Designing a nanobody against a Streptomycetaceae anti-sigma factor antagonist

The starting design is a 118-residue nanobody that sits against the helices and adjoining loops of an anti-sigma factor antagonist from Streptomycetaceae. Every structure and binding effect described here is computed, not measured.

Target sequence: MDRGTVGSTNRGRLRVGVRTVGHSEVLTPAGELDHHTADLLREPLEEAIAQGRTRLVVDCSELEFCDSTGLNVLLGARLKAEEVGGTVHLVAMQPVVARVFEITGAEAVFTLHDSLDTALCD

Starting nanobody: EVQLVESGGGLVQPGGSLTLSCAASGSISSSDAVAWYRQAPGKKRELVAGITSDGFTNYADSVKGRFTISRDNAKNSVYLQMNSLRAEDTAVYYCAVINFRNPDDIHWGQGTLVTVSS

The two are predicted to dock like this:
Amino acid sequence: MDRGTVGSTNRGRLRVGVRTVGHSEVLTPAGELDHHTADLLREPLEEAIAQGRTRLVVDCSELEFCDSTGLNVLLGARLKAEEVGGTVHLVAMQPVVARVFEITGAEAVFTLHDSLDTALCD
Amino acid sequence: EVQLVESGGGLVQPGGSLTLSCAASGSISSSDAVAWYRQAPGKKRELVAGITSDGFTNYADSVKGRFTISRDNAKNSVYLQMNSLRAEDTAVYYCAVINFRNPDDIHWGQGTLVTVSS
Repeated sequence: MDRGTVGSTNRGRLRVGVRTVGHSEVLTPAGELDHHTADLLREPLEEAIAQGRTRLVVDCSELEFCDSTGLNVLLGARLKAEEVGGTVHLVAMQPVVARVFEITGAEAVFTLHDSLDTALCD
Repeated sequence: EVQLVESGGGLVQPGGSLTLSCAASGSISSSDAVAWYRQAPGKKRELVAGITSDGFTNYADSVKGRFTISRDNAKNSVYLQMNSLRAEDTAVYYCAVINFRNPDDIHWGQGTLVTVSS
């Protein structure tokens, strides 16, 4: 179970909050998104898409690290959302993660917001 | 510390092609991403193309469909195939190796000049 908490073999901890706000599904990853934790974000993103939610908002304000596996989770979610006419918005990236997105060019393929309020306002 | 040496730059006419190469002194297989940047005189260095260890590629809009990045881990090399070159592609091109744990600690090459002029 990748949603485990304290006490087991944990080489990177990620918690993902999920809530619905109006027409948006808001996912809040906290911690490190990497090959150990990727499913903890991938699964709720894919579930939201499968349930017909078309506006996905990933609140990155507590996301401390993102590796290439984490980038692939977000890119995969964008592709799946677009197949059904949806969008993926990224919010409030911390400087280290924002630098990774800048260096890799990944920021160009997402809708980016400085704040959750902006992302939730159409 | 990885050292990077770019080659393949030169003078080319508009519509022409060049292949840039970046040879690394150490293994690039342990890096999270490798990228090409460019800098025209008086302008900021900008990302041209990147490739992650998992094979994800990304391109600046201005080069999409014309440029292709690739890597060969066995040769410790990264390549940029540039087709349909335009005057605005004139710049010094830099190879970069990025570790996502320390993304501000970029290892840059010395650059290779590409001039697109008739």

Numbering runs sequentially along each chain, without an antibody scheme. In the binder's CDR3, F100 lies among target F65, D67, S68, L71, V100 and T104. Binder R101 and D104 form salt bridges with target E32 and R99 respectively. Binder P103 rests on target V96, R99 and V100, while binder I98 and I106 meet target I103.

From CDR2, S53, D54 and N58 make hydrogen bonds, and F56 leans on target L75. In the framework, Y37 hydrogen-bonds to the backbone of target I103, and L47 touches target T104. All swaps below are in the binder, and each mutant is built from and compared with the best design so far.

1. T52->S in CDR2 with D104->K in CDR3 gives a much poorer predicted binder. T52 only grazes target S68, whereas D104 pairs with target R99, and the mutant cannot be placed reliably on the target. Lysine would put a positive charge beside that arginine, which makes it the likelier culprit, but the two swaps are not separated.

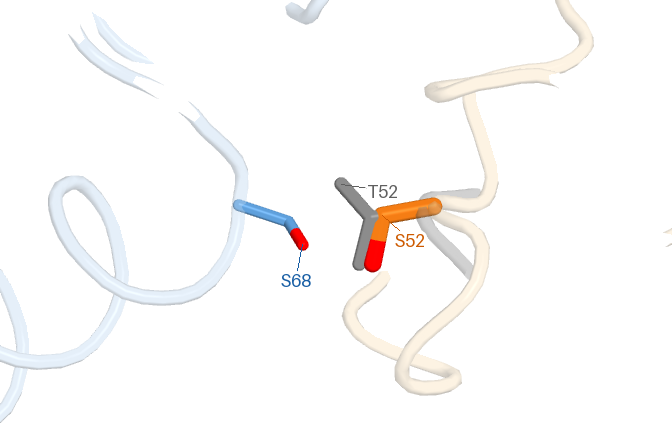
T52->S near target S68, with the mutant laid onto the earlier pose, the old side chain in gray, the new one in orange and the target in blue. These views use one predicted model apiece and draw its polar contacts as dashes; the text counts only contacts that most of the models share.

2. R101->S in CDR3 is expected to hurt badly. The arginine pairs with target E32 and lies against target F65, and without it no dependable binding pose emerges. Serine is short and neutral, so it probably supplies neither the charge nor the reach for these contacts.

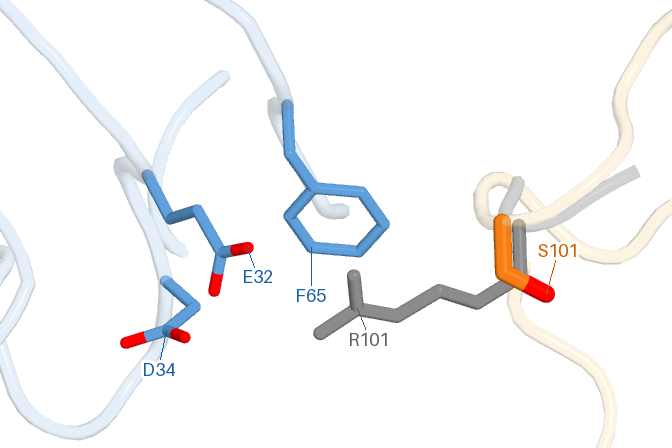
R101->S with target E32, D34 and F65.

3. N58->D in CDR2 leaves predicted binding about the same. Asparagine hydrogen-bonds to the backbone of target T104 and touches target G105. Aspartate, whose side chain lacks a donor, keeps only the G105 contact. That hydrogen bond seems to be worth little, but with nothing gained, N58 stays.

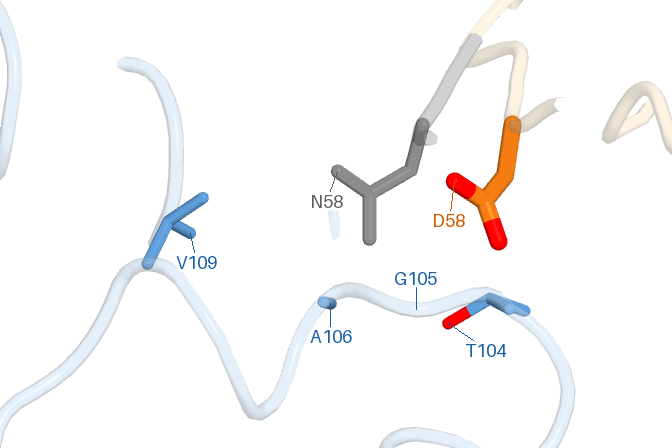
N58->D with target T104, G105, A106 and V109.

4. N58->H makes no real difference to the prediction. Histidine gives up the same hydrogen bond and rests its ring against target T104 and G105. The position appears to accept several polar side chains, and the starting design remains the best design so far.

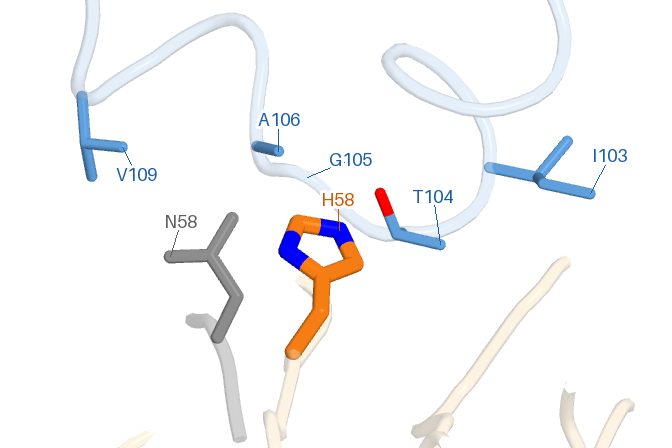
N58->H beside target I103, T104, G105, A106 and V109.

5. With F100->H in CDR3, the nanobody is a poorer predicted binder. Phenylalanine fills a patch lined partly by target F65, L71 and V100, while the histidine mutant has no well-defined placement. Histidine keeps a flat ring, but a smaller and more polar one, which plausibly suits those hydrophobic neighbors less well.

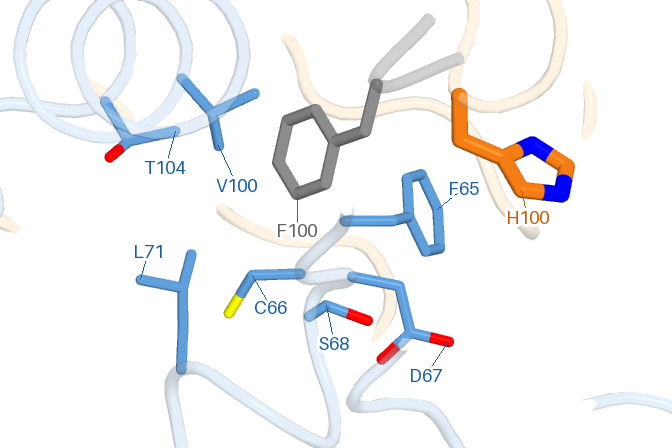
F100->H laid onto the earlier pose, among target F65, D67, S68, L71, V100 and T104.

6. I98->N and R101->A, both in CDR3, are together expected to hurt a great deal. I98 normally touches target I103, and R101 engages target E32 and F65. The mutant's pose is too uncertain to read. Losing the arginine could be enough, given mutant 2, so the cost of a polar residue at 98 is unknown.

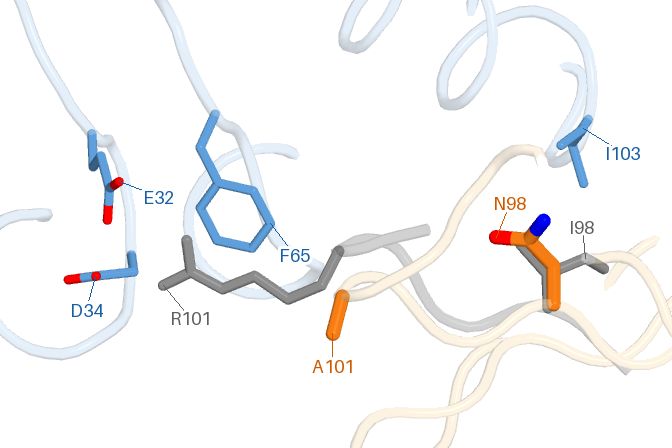
R101->A and I98->N laid onto the earlier pose, with target E32, D34, F65 and I103.

7. D54->S in CDR2 yields a better predicted binder. Aspartate hydrogen-bonds to target S68 and N72, while serine bonds to the S68 backbone and sits against N72. The contacts alone do not explain the gain, though a small neutral group may be easier to bury here than a carboxylate. S54 is carried forward.

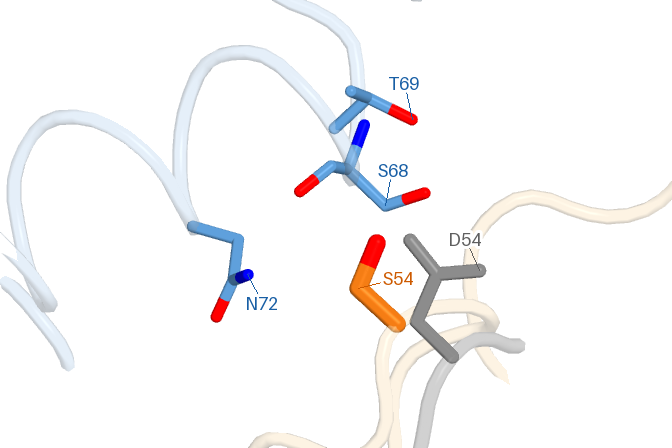
D54->S with target S68, T69 and N72.

8. Combining D32->N in CDR1 with R101->H in CDR3 makes a far poorer predicted binder. Both original residues sit near a like charge, binder D32 near target D67 and binder R101 near target R13. However, R101 also holds the salt bridge to target E32, which a shorter, mostly neutral histidine is unlikely to replace. No trustworthy pose results, and any benefit from N32 cannot be seen separately.

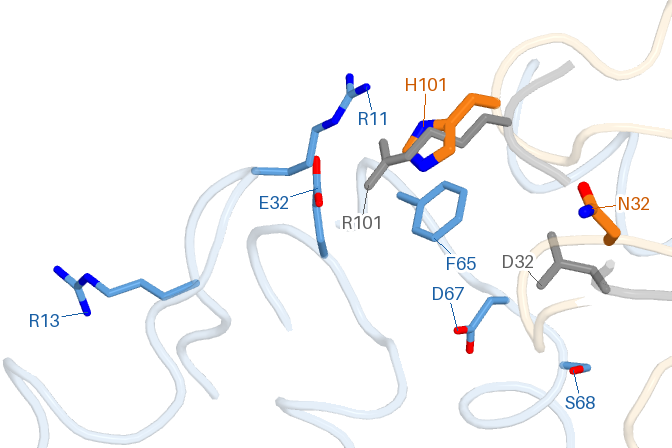
R101->H and D32->N with target R11, R13, E32, F65, D67 and S68.

9. F100->N is expected to hurt severely. In the best design so far, the phenyl ring touches target F65, D67, S68, V100 and T104. With asparagine, the nanobody finds no convincing fit. A small polar amide presumably leaves much of this patch uncovered.

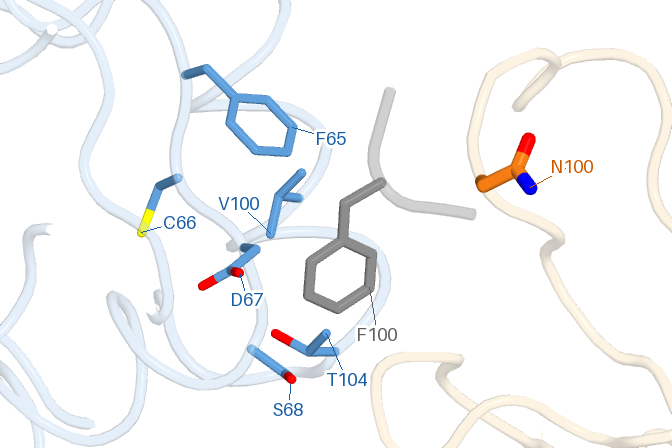
F100->N laid onto the earlier pose, with target F65, C66, D67, S68, V100 and T104.

10. The mutant carrying N58->V and F100->T is a much poorer predicted binder. N58 was resting on target T104 and F100 was in its usual patch, but the new contacts cannot be established. Position 58 has tolerated other swaps, so suspicion falls on the short, branched threonine replacing the ring, although valine is not tested alone.

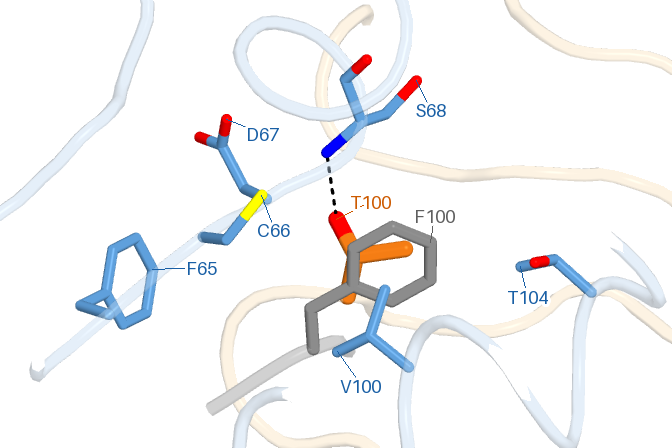
F100->T with target F65, C66, D67, S68, V100 and T104.

11. F100->W produces a far poorer predicted binder. The phenylalanine's seat between target F65, V100 and T104 gives way to an uncertain pose. Tryptophan is aromatic and largely hydrophobic, so those properties are apparently not enough. Its double ring may simply be too big for the space.

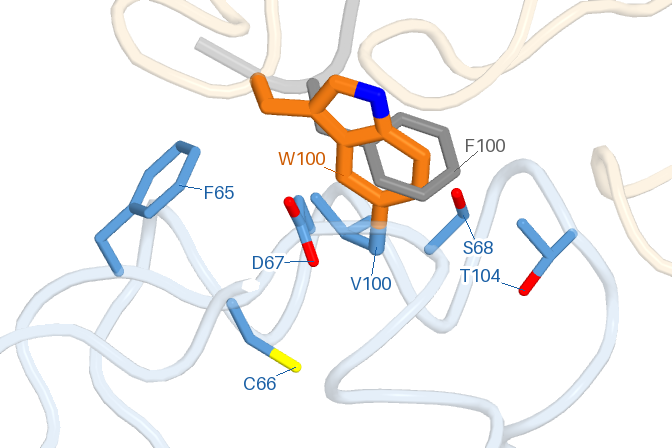
F100->W among target F65, C66, D67, S68, V100 and T104.

12. F100->L together with I106->L, both in CDR3, is expected to hurt greatly. I106 has no persistent target contact in the best design so far, whereas F100 is central, and the mutant cannot be positioned with confidence. Leucine probably fails to mimic the flat ring, though an effect of L106 on loop shape cannot be excluded.

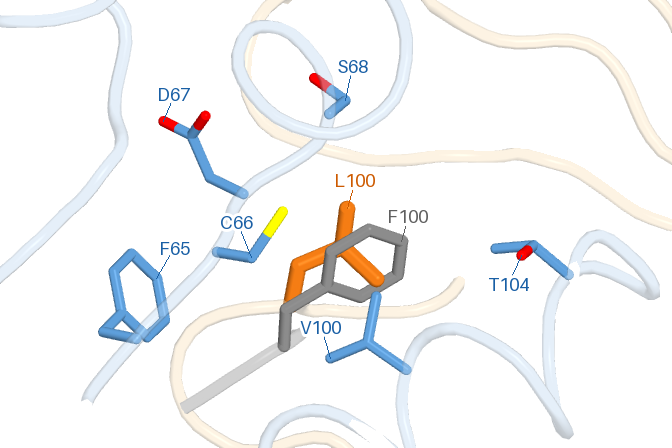
F100->L beside target F65, C66, D67, S68, V100 and T104.

13. D32->Q in CDR1 is expected to help. Aspartate sits close to target D67, and neutral glutamine removes that repulsion without making a lasting contact itself. Nearby, binder S30 gains a hydrogen bond to target D67 and backbone hydrogen bonds with target S68, while binder S54 loses its contact with target N72. A reasonable reading is that removing the charge lets CDR1 settle onto the target. Q32 joins S54 in the best design so far.

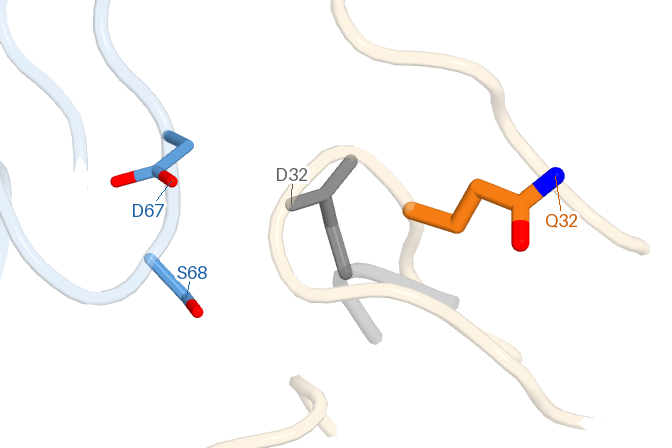
D32->Q with target D67 and S68.

14. After F100->M, the design is a much poorer predicted binder. Methionine still reaches target F65, D67, S68 and V100, but misses T104. Elsewhere, binder F56 picks up target V109, and binder N58 loses a hydrogen bond to the backbone of target I103. These modest changes hardly account for so large a drop. Perhaps a flexible chain can touch the same neighbors without filling the space as a rigid ring does.

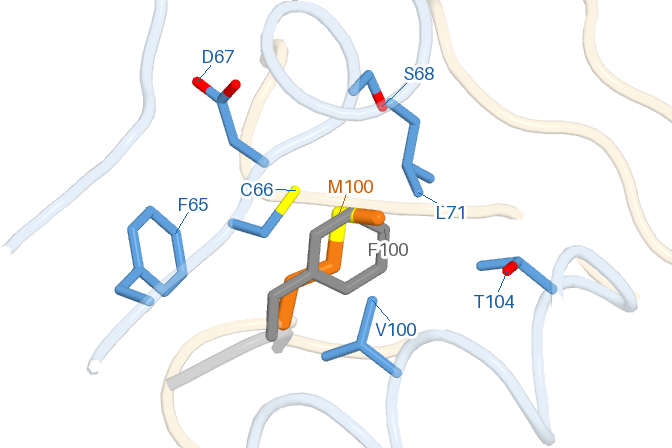
F100->M with target F65, D67, S68, L71, V100 and T104.

15. A33->L in CDR1 plus S53->A in CDR2 gives a better predicted binder. A33 has no stable contact, but the longer leucine reaches target I103, which binder F100 now touches too. A53 gives up serine's hydrogen bond and only brushes target S68, and binder N58 loses its bond to the backbone of target I103. Added hydrophobic packing seems to outweigh the lost hydrogen bonds. Both swaps are kept.

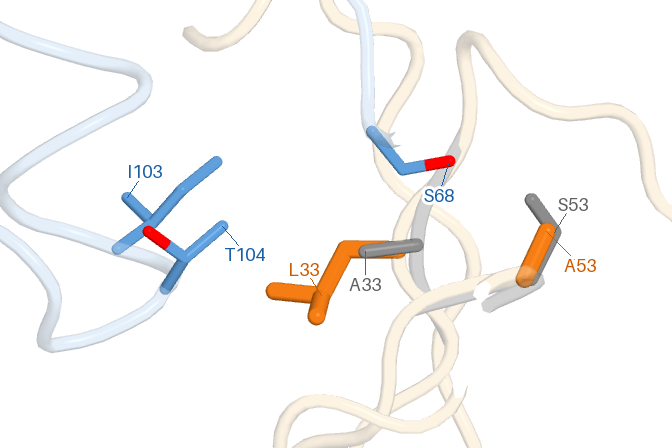
A33->L and S53->A with target S68, I103 and T104.

16. A53->S, restoring the original CDR2 residue, leaves predicted binding essentially unchanged. Serine regains the hydrogen bond to target S68 that alanine cannot make, with no evident benefit. Since position 53 makes so little difference, L33 is the likely source of the previous gain. A53 stays.

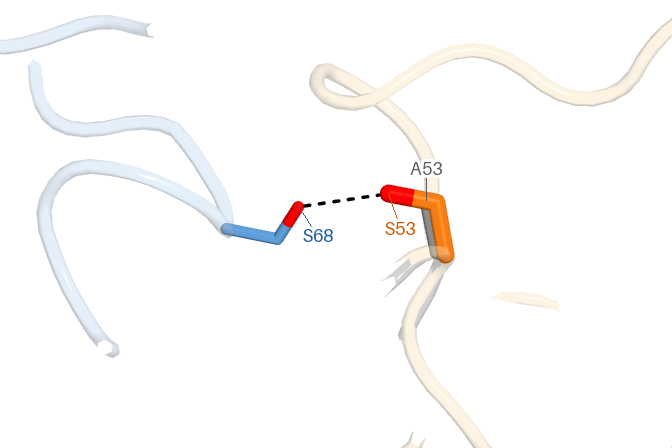
A53->S beside target S68.

The best design overall is mutant 15, which carries D32->Q, A33->L, S53->A and D54->S. It is a far better predicted binder than the start, and its interface is modelled with confidence.

Final nanobody: EVQLVESGGGLVQPGGSLTLSCAASGSISSSQLVAWYRQAPGKKRELVAGITASGFTNYADSVKGRFTISRDNAKNSVYLQMNSLRAEDTAVYYCAVINFRNPDDIHWGQGTLVTVSS

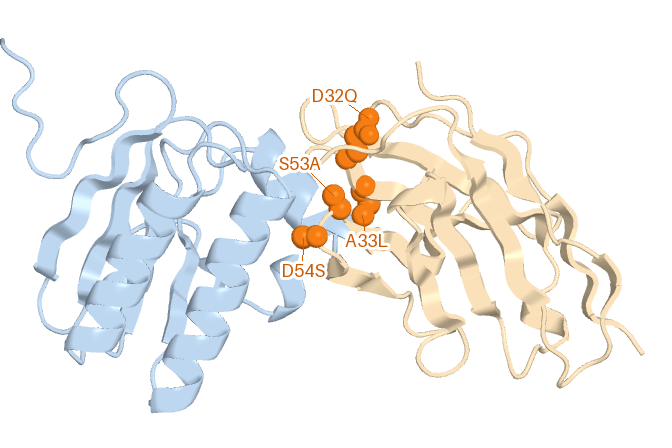
The whole final complex, with the target pale blue, the binder pale orange and the side chains that differ from the start as orange spheres.

The predictions favor a binder anchored by CDR3, with phenylalanine at 100 against target F65, V100 and T104, and arginine at 101 reaching target E32. An acidic residue at binder 104, facing target R99, and a hydrophobic one at binder 98 also look worth keeping, though both were changed only in pairs. Binder F56 and P103 add packing but were never varied.

Around that core, the predictions favor leucine at binder 33 to cover target I103, a small neutral serine at 54, and neutral glutamine at 32, which appears to let binder S30 bond with target D67 and S68. Binder positions 53 and 58 are forgiving among the single swaps tried. The things to avoid are replacing F100, even with another aromatic or hydrophobic residue, disrupting either salt bridge, and placing negative charge beside target D67.